Interviewer: What surface does this antibody Fv cover on its target, a flavodoxin domain-containing protein from Geoglossaceae?

Target: MKILVAYASAQGSTKEIAERISTRIPPSIGSTDCRTIGGIGQVNDYDAIIVGSAIHSGAWLPEATDFIHKHSEALSKRPLWAFSVGMADALPSIFRKKGAELEEAKMADAVSHDVHPKSHKLFSGVVQPELMPGILRTIFRVFGGRFGDLRDWSDIEKWVDEEIVGDLKGDGSAQVDVNA

Starting design: VH: EVQLQESGPSLVKPSQTLSLTCSVTGDSVSSGRWSWIRKFPGNKLEYMGYINYDDYTAYHPSLKSRISITRDTSKNQYYLQLNSVTTEDTATYYCASKRSFVWGAGTTVTVSS VL: DIVLTQSPATLSVTPGDSVSLSCRASQSIFDKLHWYQQKSHESPRLLIKYTSTLESGIPSRFSGSGSGTDFTLSINSVETEDFGMYFCQQSFINPSTFGGGTKLEIK

Co-folded model of the target and the binder:
């Protein structure tokens, strides 16, 4: 089985998440090809697709949206998983769960316009204070928001194990080798 | 041992909402993938949709505008809501665990005036 | 959507006969095909997962084979308890789909 891990990244954190997803998939499942979306002309040579994008201004990067749109027929004939990289875990603690749920639902709905992923998952990336206007940065911090590397690598690996490997391997593999 | 049990009304009037509950024992709805499937008169099976451990939902395209699947991890239950039912929604409804391939006993729902 | 075509629609046999049930997919689904049995007034029971993996507790007279688009469920020496409906299911892409079923009945 040949698996594509395609990503659109502006700052590199989405690339690193895509690379971790790629390396988490056991070689016994298949070979992985982890590539930026811009370098992909067609998806027909892949048996399964994982596609992800950073979130900018409440949406996937344009090249990721265009990729889904352009390839929607081919993607609909293959198992598809999607992920988004945003800032939900940077929110004040009292809003984090609800904020993540709303952002997750919004991104899952947007991706589902053209294709039907088996799962969509929202991850938090690196949140840099320099990308936020000074007054908004101050308000954000006063309400308990946080900056920095908010990536949860165990959450990323759990998603891969349960939703991707578990689906492709199919024998309860999400818990295979937990004790080995 | 994983066991699933459907509960809800056996008769629903057209245009109303069908609401079903799946009670799960022997596994937790906080992990894995949890499905609703129905069997029409004449033995045709339709996969209606599922909810994942992280609340992601996926629905059959023909049902997308009127279906909702939700869960309550504190009760270890998940739910089907099907809006605006017609007589064509008369079927036996099953809940099922994707991970263990176990199905509930099924509940027959008739949509009739 | 992936269409699964099961044949025959009805298979009439005498206990002790060996039979094969066919399931064909409209595109390659690799090994992501599962077989279920449903007896009258019961829920579906998994027999075979991933084309050929026998589920625990299922008699060894059941076996599965195939790949890609053509799949077969085989029953060696049918017993009276085996009569009922048999369905195949693909889990390769959304939406997951089922075959139309094969009814195994006593001759």
């Amino acid at each position: 089985m040949k698996i594509l891990v395609a990503y659109a990244s502006a700052q590199g954190s989405t690339k690193e998440i895509a690379e971790r997803i790629s390396t988490r998939i056991p070689p016994s499942i298949g070979s992985t090809d982890c590539r930026t979306i811009g370098g992909i002309g067609q998806v027909n040579d892949y048996d399964a697709i994982i596609v992800g994008s950073a979130i900018h201004s409440g949406a996937w990067l344009p090249e990721a949206t265009d990729f889904i749109h352009k390839h929607s027929e081919a993607l609909s004939k293959r198992p598809l998983w999607a992920f988004s990289v945003g800032m939900a875990d940077a929110l004040p603690s009292i809003f984090r769960k609800k904020g993540a749920e709303l952002e997750e639902a919004k991104m899952a709905d947007a991706v589902s316009h053209d294709v039907h992923p088996k799962s969509h998952k929202l991850f938090s990336g690196v949140v840099q204070p320099e990308l936020m206007p000074g007054i908004l940065r101050t308000i954000f911090r006063v309400f308990g928001g946080r900056f920095g590397d908010l990536r949860d690598w165990s959450d990323i690996e759990k998603w891969v194990d349960e939703e991707i490997v578990g689906d492709l391997k199919g024998d309860g593999s999400a818990q295979v080798d937990v004790n080995a | 041992e994983v066991q699933l049990q459907e509960s809800g009304p056996s008769l629903v009037k057209p245009s109303q909402t069908l609401s079903l509950t799946c009670s799960v024992t022997g596994d937790s709805v906080s992990s894995g993938r949890w499905s609703w499937i129905r069997k029409f008169p004449g033995n045709k099976l339709e996969y209606m949709g599922y909810i994942n451990y992280d609340d992601y939902t996926a629905y059959h395209p023909s049902l997308k505008s009127r279906i909702s699947i939700t869960r309550d991890t504190s009760k270890n239950q998940y739910y089907l809501q099907l809006n605006s039912v017609t007589t064509e929604d008369t079927a036996t409804y099953y809940c099922a665990s994707k991970r263990s391939f176990v199905w509930g006993a099924g509940t027959t729902v008739t949509v009739s005036s | 959507d992936i269409v699964l075509t099961q044949s025959p629609a009805t298979l009439s046999v005498t206990p002790g006969d060996s039979v094969s049930l066919s399931c064909r997919a409209s595109q390659s689904i690799f090994d992501k095909l599962h077989w279920y049995q449903q007896k009258s007034h019961e829920s579906p029971r998994l027999l075979i997962k991933y084309t050929s993996t026998l589920e625990s507790g299922i008699p060894s007279r059941f076996s599965g084979s195939g790949s890609g688009t053509d799949f077969t469920l085989s029953i060696n020496s049918v017993e009276t308890e085996d009569f009922g409906m048999y369905f195949c299911q693909q889990s390769f892409i959304n939406p997951s789909t089922f075959g139309g079923g094969t009814k195994l009945e006593i001759k």

Designer: It covers a highly charged patch: the loop around Lys118 and the following strand, a helix bearing Glu162, Glu163 and Asp167, and the stretch from Lys77 to Pro79. Binder residues carry VH or VL, target residues have no prefix, and numbering is sequential along each chain. All structures and outcomes here are computed predictions, untested by experiment.

Interviewer: How do VH Ser30→Thr, VH Asp54→Asn and VH Phe101→Tyr fare?

Designer: Only VH Asp54 has a steady contact, a salt bridge with Lys121. The set is predicted to weaken binding greatly. No reliable pose emerges, so the cause is unclear.

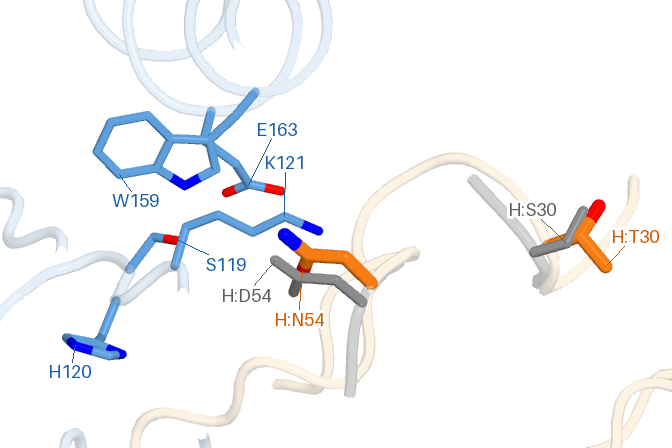
VH Asp54→Asn and VH Ser30→Thr overlaid on the earlier pose, with old side chains gray, new ones orange and target residues, including Lys121 and Glu163, blue. These views use one predicted model apiece and draw its polar contacts as dashes; the description keeps to bonds found in a majority of the models.

Interviewer: What about VL Phe30→Val, VL Lys32→Glu and VL Asn94→Ser?

Designer: VL Phe30 rests against Met1 and Asp47, VL Lys32 hydrogen-bonds to the Leu168 backbone, and VL Asn94 grazes the Lys118 loop. The calculation strongly disfavors the trio. The pose is uncertain, but a glutamate near Asp167 might be repelled.

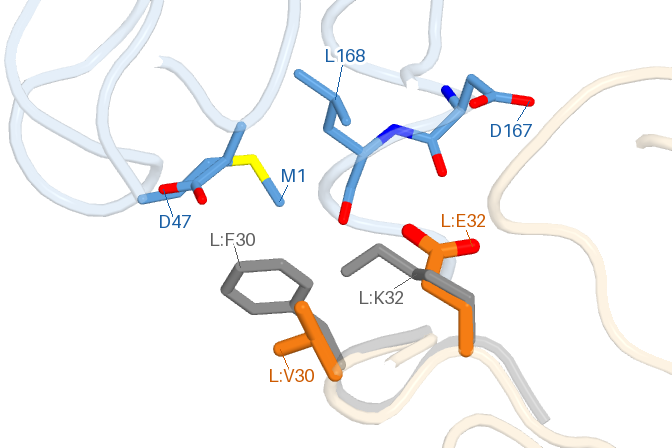
VL Lys32→Glu and VL Phe30→Val overlaid on the earlier pose, with Met1, Asp47 and Leu168.

Interviewer: And VL Lys32→Gln with VL Ile93→Val?

Designer: The lysine holds Leu168, while the isoleucine, in CDR-L3, lies along Lys77, Arg78 and Pro79. This variant is predicted to bind far more weakly. No dependable contacts are available to explain why.

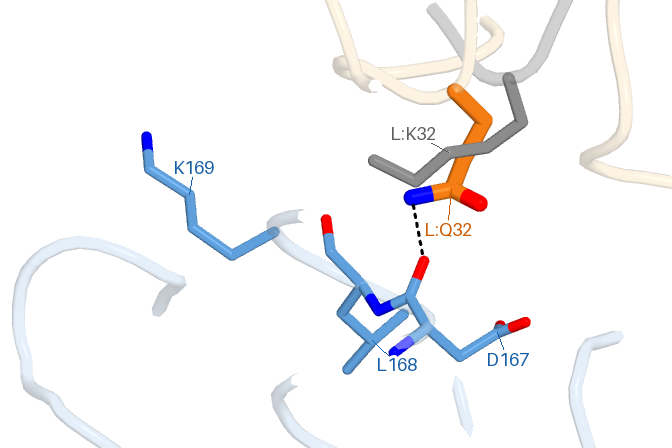
VL Lys32→Gln with Asp167, Leu168 and Lys169.

Interviewer: Suppose VL Ile93→Val comes with VH Asp54→Ser?

Designer: That alters the residue against Lys77 through Pro79 and the partner of Lys121. The pair is predicted to be very harmful. It has no convincing placement, and neither mutation can be blamed alone.

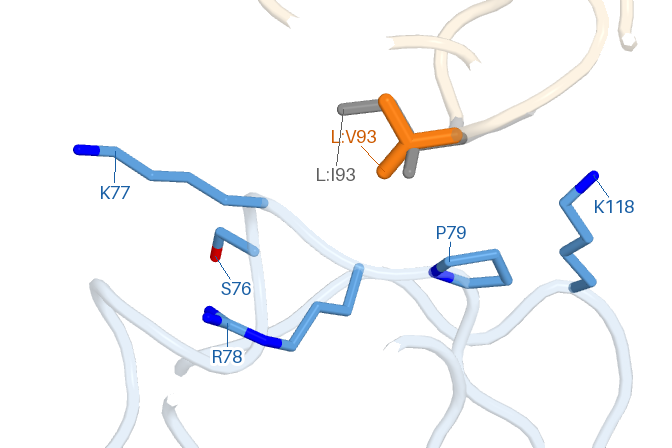
VL Ile93→Val overlaid on the earlier pose, with Lys77, Arg78 and Pro79.

Interviewer: What do VH Ser31→Asn and VH Tyr50→Phe do?

Designer: The serine brushes Glu162, and the tyrosine hydrogen-bonds to the Lys118 backbone. Together the mutations are predicted to diminish binding sharply. The geometry is unresolved, though losing the tyrosine hydroxyl is a plausible cause.

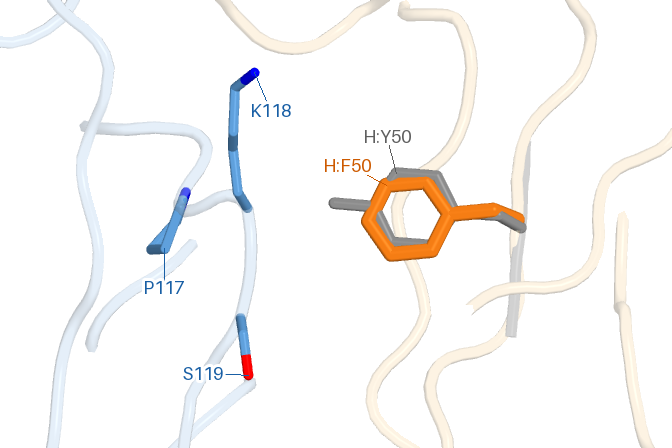
VH Tyr50→Phe overlaid on the earlier pose, with Pro117, Lys118 and Ser119.

Interviewer: How about VH Tyr50→Ser, VL Phe30→His and VL Phe92→Asp?

Designer: These rings meet Lys118, Met1 with Asp47, and Pro79, respectively. Replacing them is heavily disfavored by the calculation. Without a trustworthy pose, I can only suspect that smaller or more polar residues sacrifice packing.

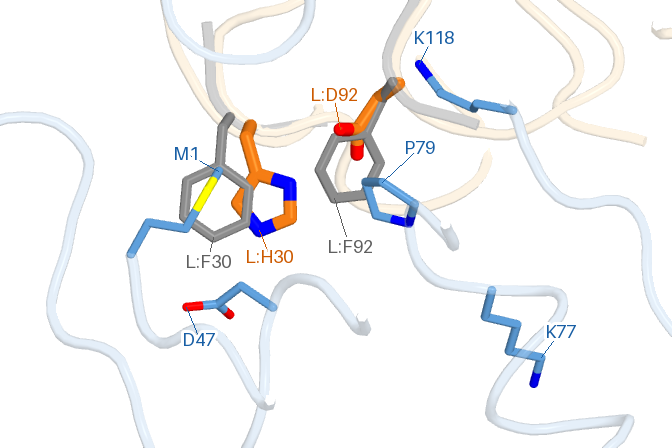
VL Phe92→Asp and VL Phe30→His overlaid on the earlier pose, with Met1, Asp47 and Pro79.

Interviewer: And VH Arg33→Lys, VH Tyr50→Phe and VH Phe101→Trp?

Designer: VH Arg33 forms salt bridges with Glu163 and Asp167 and, like VH Tyr50, bonds to the Lys118 backbone. VH Phe101 has no lasting contact. This trial is predicted to weaken binding. The Fv sits differently, with VH Lys33 bonding to the Gln11 backbone and neither new ring engaged. Lysine may be unable to reproduce arginine's spread of hydrogen bonds.

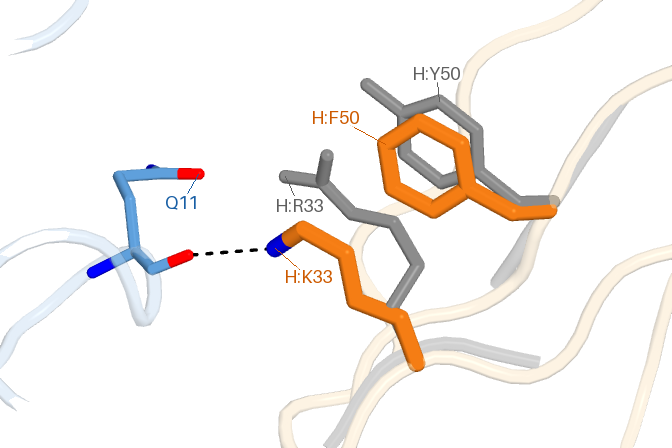
VH Arg33→Lys and VH Tyr50→Phe with Gln11, the old binder overlaid on the new pose.

Interviewer: What follows from VH Tyr53→Val, VH Tyr56→Arg and VL Phe30→Leu?

Designer: In CDR-H2, VH Tyr53 covers Lys158, Glu162 and Glu163, while VH Tyr56 spans Lys118 to His120 and bonds to the Pro117 backbone. VL Phe30 meets Met1 and Asp47. The variant is predicted to bind much more weakly. In a shifted pose, the valine only skims Glu162 and the leucine Met1. The arginine bonds to the His120 backbone but lies against Lys121, suggesting repulsion on top of lost packing.

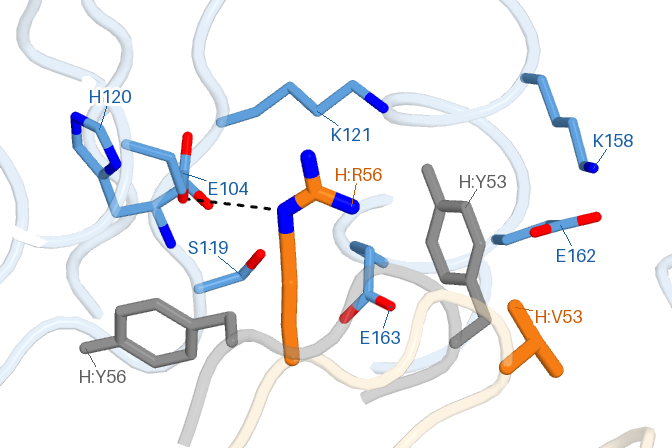
VH Tyr56→Arg and VH Tyr53→Val with His120, Lys121 and Glu162.

Interviewer: What of VH Gly32→Pro and VH Arg33→Gly?

Designer: In CDR-H1, the glycine lightly touches Glu162 and Glu163, and the arginine bridges Glu163 and Asp167. The calculation strongly disfavors this pair. No clear pose results; removing the positive charge facing those acids probably contributes.

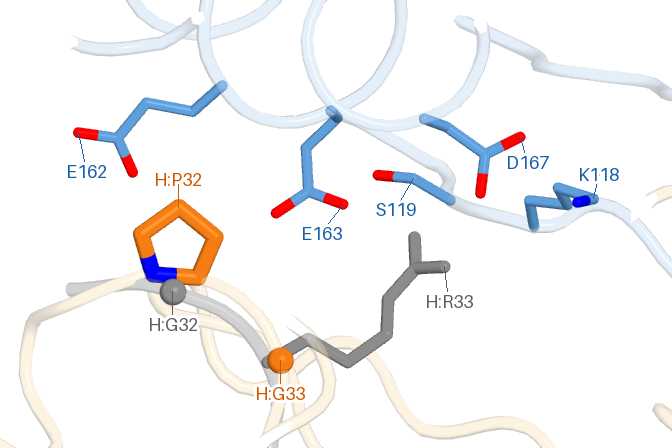
VH Arg33→Gly and VH Gly32→Pro overlaid on the earlier pose, with Glu162, Glu163 and Asp167.

Interviewer: How do VH Ala58→Ser, VL Asp31→Asn and VL Ile93→Val fare?

Designer: Only the isoleucine has steady contacts, along Lys77 to Pro79. The combination is predicted to strengthen binding and replaces the starting design as the running best. VH Ser58 grazes Pro117, VL Asn31 grazes Asp171, and VL Val93 keeps Lys77 and Arg78. Elsewhere, VH Pro61 gains His116 and VL Tyr50 gains Asp171, though VH Arg33 loses Asp167. Removing a negative charge near Asp171 may help, but no mutation is isolated.

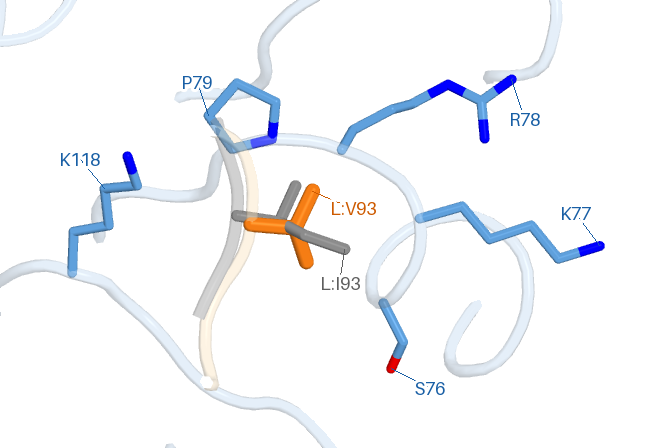
VL Ile93→Val with Lys77, Arg78 and Pro79.

Interviewer: From there, what about VH Arg33→Trp, VL Tyr50→Glu and VL Val93→Glu?

Designer: The arginine holds Lys118 and Glu163, the tyrosine lies on Gly170 and Asp171, and the valine meets Lys77 and Arg78. These mutations are predicted to diminish binding greatly. The pose is undetermined, but a more negative binder may suit the acidic helix and adjoining loop poorly.

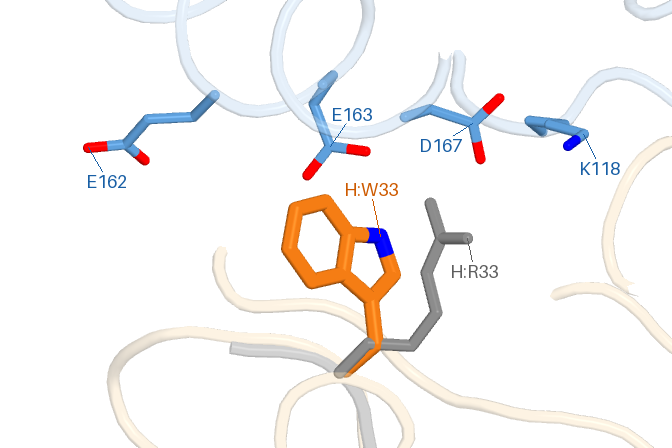
VH Arg33→Trp overlaid on the earlier pose, with Lys118, Glu163 and Asp167.

Interviewer: And VH Asn52→Tyr, VL Val93→Ile and VL Asn94→Val?

Designer: VH Asn52 hydrogen-bonds to Glu163, VL Val93 touches Lys77 and Arg78, and VL Asn94 now bonds to the Pro117 backbone. The set is predicted to be very harmful. No credible complex emerges, possibly because both amides' hydrogen bonds are lost.

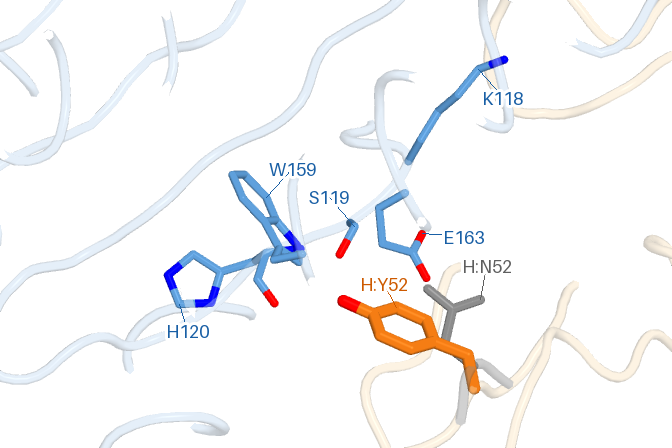
VH Asn52→Tyr overlaid on the earlier pose, with Trp159 and Glu163.

Interviewer: What happens with VH Tyr53→Trp, VH Ser58→Gly and VL Asn94→Asp?

Designer: The tyrosine leans on Glu163, the serine brushes Pro117, and the asparagine engages His116 through Lys118. This design is predicted to bind far more weakly. Its contacts are uncertain, though aspartate cannot donate a hydrogen bond as asparagine can, which might matter at Pro117.

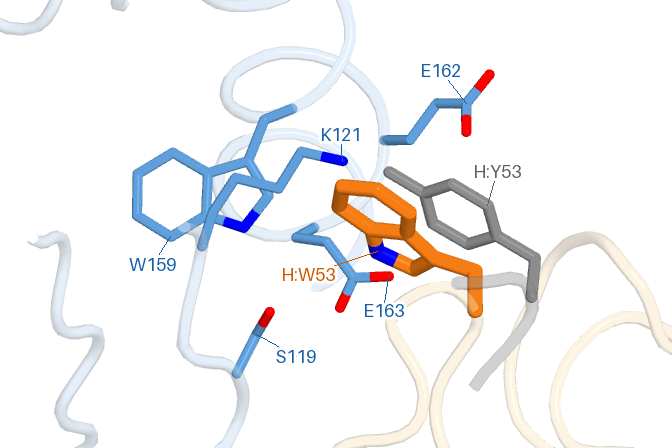
VH Tyr53→Trp overlaid on the earlier pose, with Trp159, Glu162 and Glu163.

Interviewer: How about VH Tyr56→Leu, VL Asn31→Asp and VL Val93→Thr?

Designer: The tyrosine covers Ala108 and Pro117 through His120, the asparagine skims Asp171, and the valine meets Lys77 and Arg78. The trial is strongly disfavored by the calculation. With no reliable pose, the missing ring and restored negative charge are only suspects.

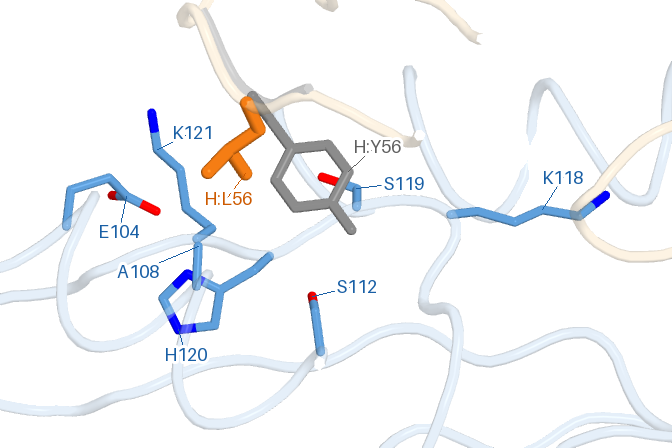
VH Tyr56→Leu overlaid on the earlier pose, with Ala108, Lys118 and His120.

Interviewer: And VH Tyr50→Pro, VH Tyr56→Asn and VL Phe92→Ile?

Designer: The tyrosines bond to the backbones of Lys118 and Pro117, respectively. VL Phe92 rests on Pro79, its own backbone bonding to Lys118. The mutations are predicted to weaken binding severely. The pose shifts: VH Pro50 has no steady contact, and VH Asn56 only bonds to the His120 backbone. VL Ile92 keeps its predecessor's contacts, so the lost tyrosines seem likelier causes.

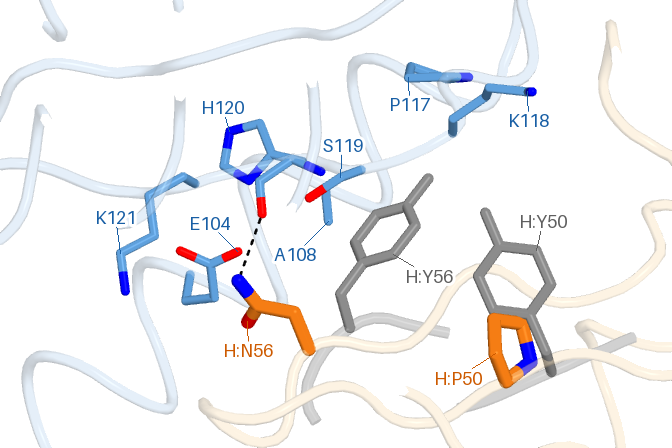
VH Tyr56→Asn and VH Tyr50→Pro with Pro117, Lys118 and His120.

Interviewer: What do VL Gln27→Glu and VL Val93→Gln do?

Designer: VL Gln27 hydrogen-bonds to the Lys77 backbone, and VL Val93 sits against Lys77 and Arg78. The pair is predicted to diminish binding steeply. No settled pose explains it, but backbone bonding and nonpolar packing may matter more here than opposite charge.

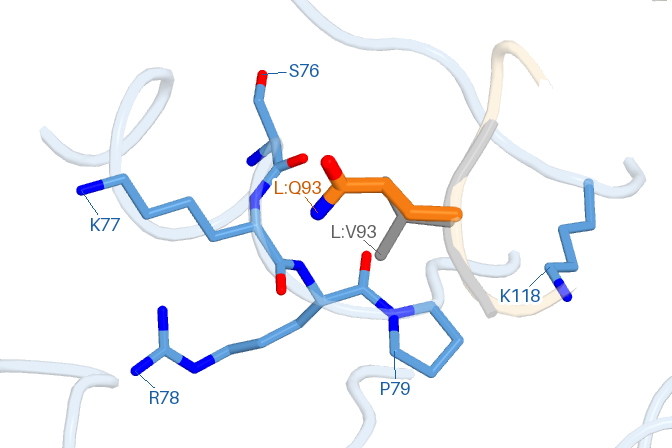
VL Val93→Gln overlaid on the earlier pose, with Lys77, Arg78 and Pro79.

Interviewer: What about VH Asp54→Ser with VL Lys32→Gln?

Designer: In the running best, the aspartate only grazes His120 and Lys121, while the lysine holds Leu168. The pair is predicted to boost binding and is carried forward. VH Ser54 packs against Lys121, and VL Gln32 preserves the Leu168 contacts, suggesting neither site needs a charge. The VH Gly32 backbone gains a bond to Glu162. VH Arg33 regains Asp167, but loses its bond to Lys118 and sits near that residue's positive charge.

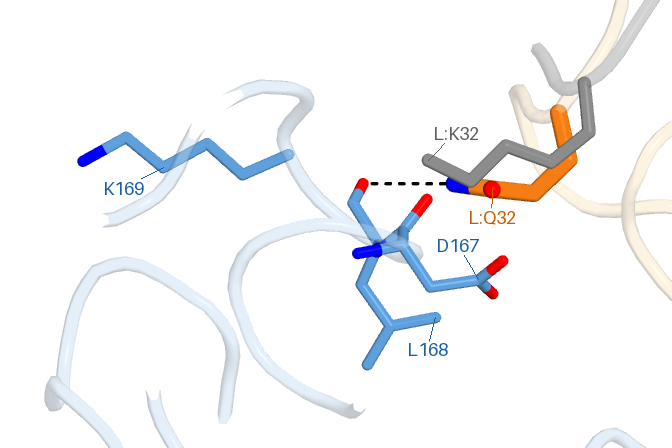
VL Lys32→Gln with Asp167, Leu168 and Lys169.

Interviewer: Which design is best overall?

Designer: The one carrying VH Asp54→Ser, VH Ala58→Ser, VL Asp31→Asn, VL Lys32→Gln and VL Ile93→Val. It is predicted to bind far more tightly than the start, with a confidently modelled interface.

Final design: VH: EVQLQESGPSLVKPSQTLSLTCSVTGDSVSSGRWSWIRKFPGNKLEYMGYINYSDYTSYHPSLKSRISITRDTSKNQYYLQLNSVTTEDTATYYCASKRSFVWGAGTTVTVSS VL: DIVLTQSPATLSVTPGDSVSLSCRASQSIFNQLHWYQQKSHESPRLLIKYTSTLESGIPSRFSGSGSGTDFTLSINSVETEDFGMYFCQQSFVNPSTFGGGTKLEIK

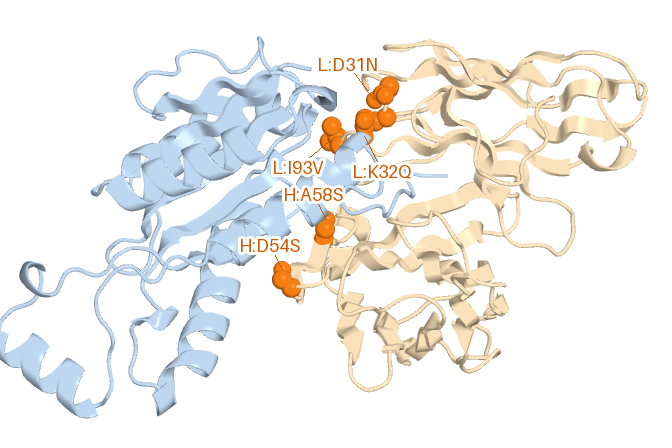
The whole final complex, target pale blue and binder pale orange, with side chains that differ from the start as orange spheres.

Interviewer: So what does this target want from a binder?

Designer: The predictions favor hydrogen bonds to the Pro117 and Lys118 backbone, supplied by VH Tyr50, VH Tyr56 and VL Asn94. At the acidic helix, they favor the charge of VH Arg33, the amide of VH Asn52 and the ring of VH Tyr53. VL Phe30, VL Phe92 and VL Val93 provide nonpolar packing around Met1 and Lys77 to Pro79, while VL Gln27, VL Gln32 and VL Tyr50 bond to further backbone. Most of this is inferred from grouped mutations.

Small or conservative changes to neutral residues are favored only in context: VH Ser54, VL Gln32 and VL Val93 all appear in strongly disfavored variants as well as the best. The calculations argue against stripping the contacting aromatics, replacing VH Arg33, or adding negative charge near Asp167 and Asp171.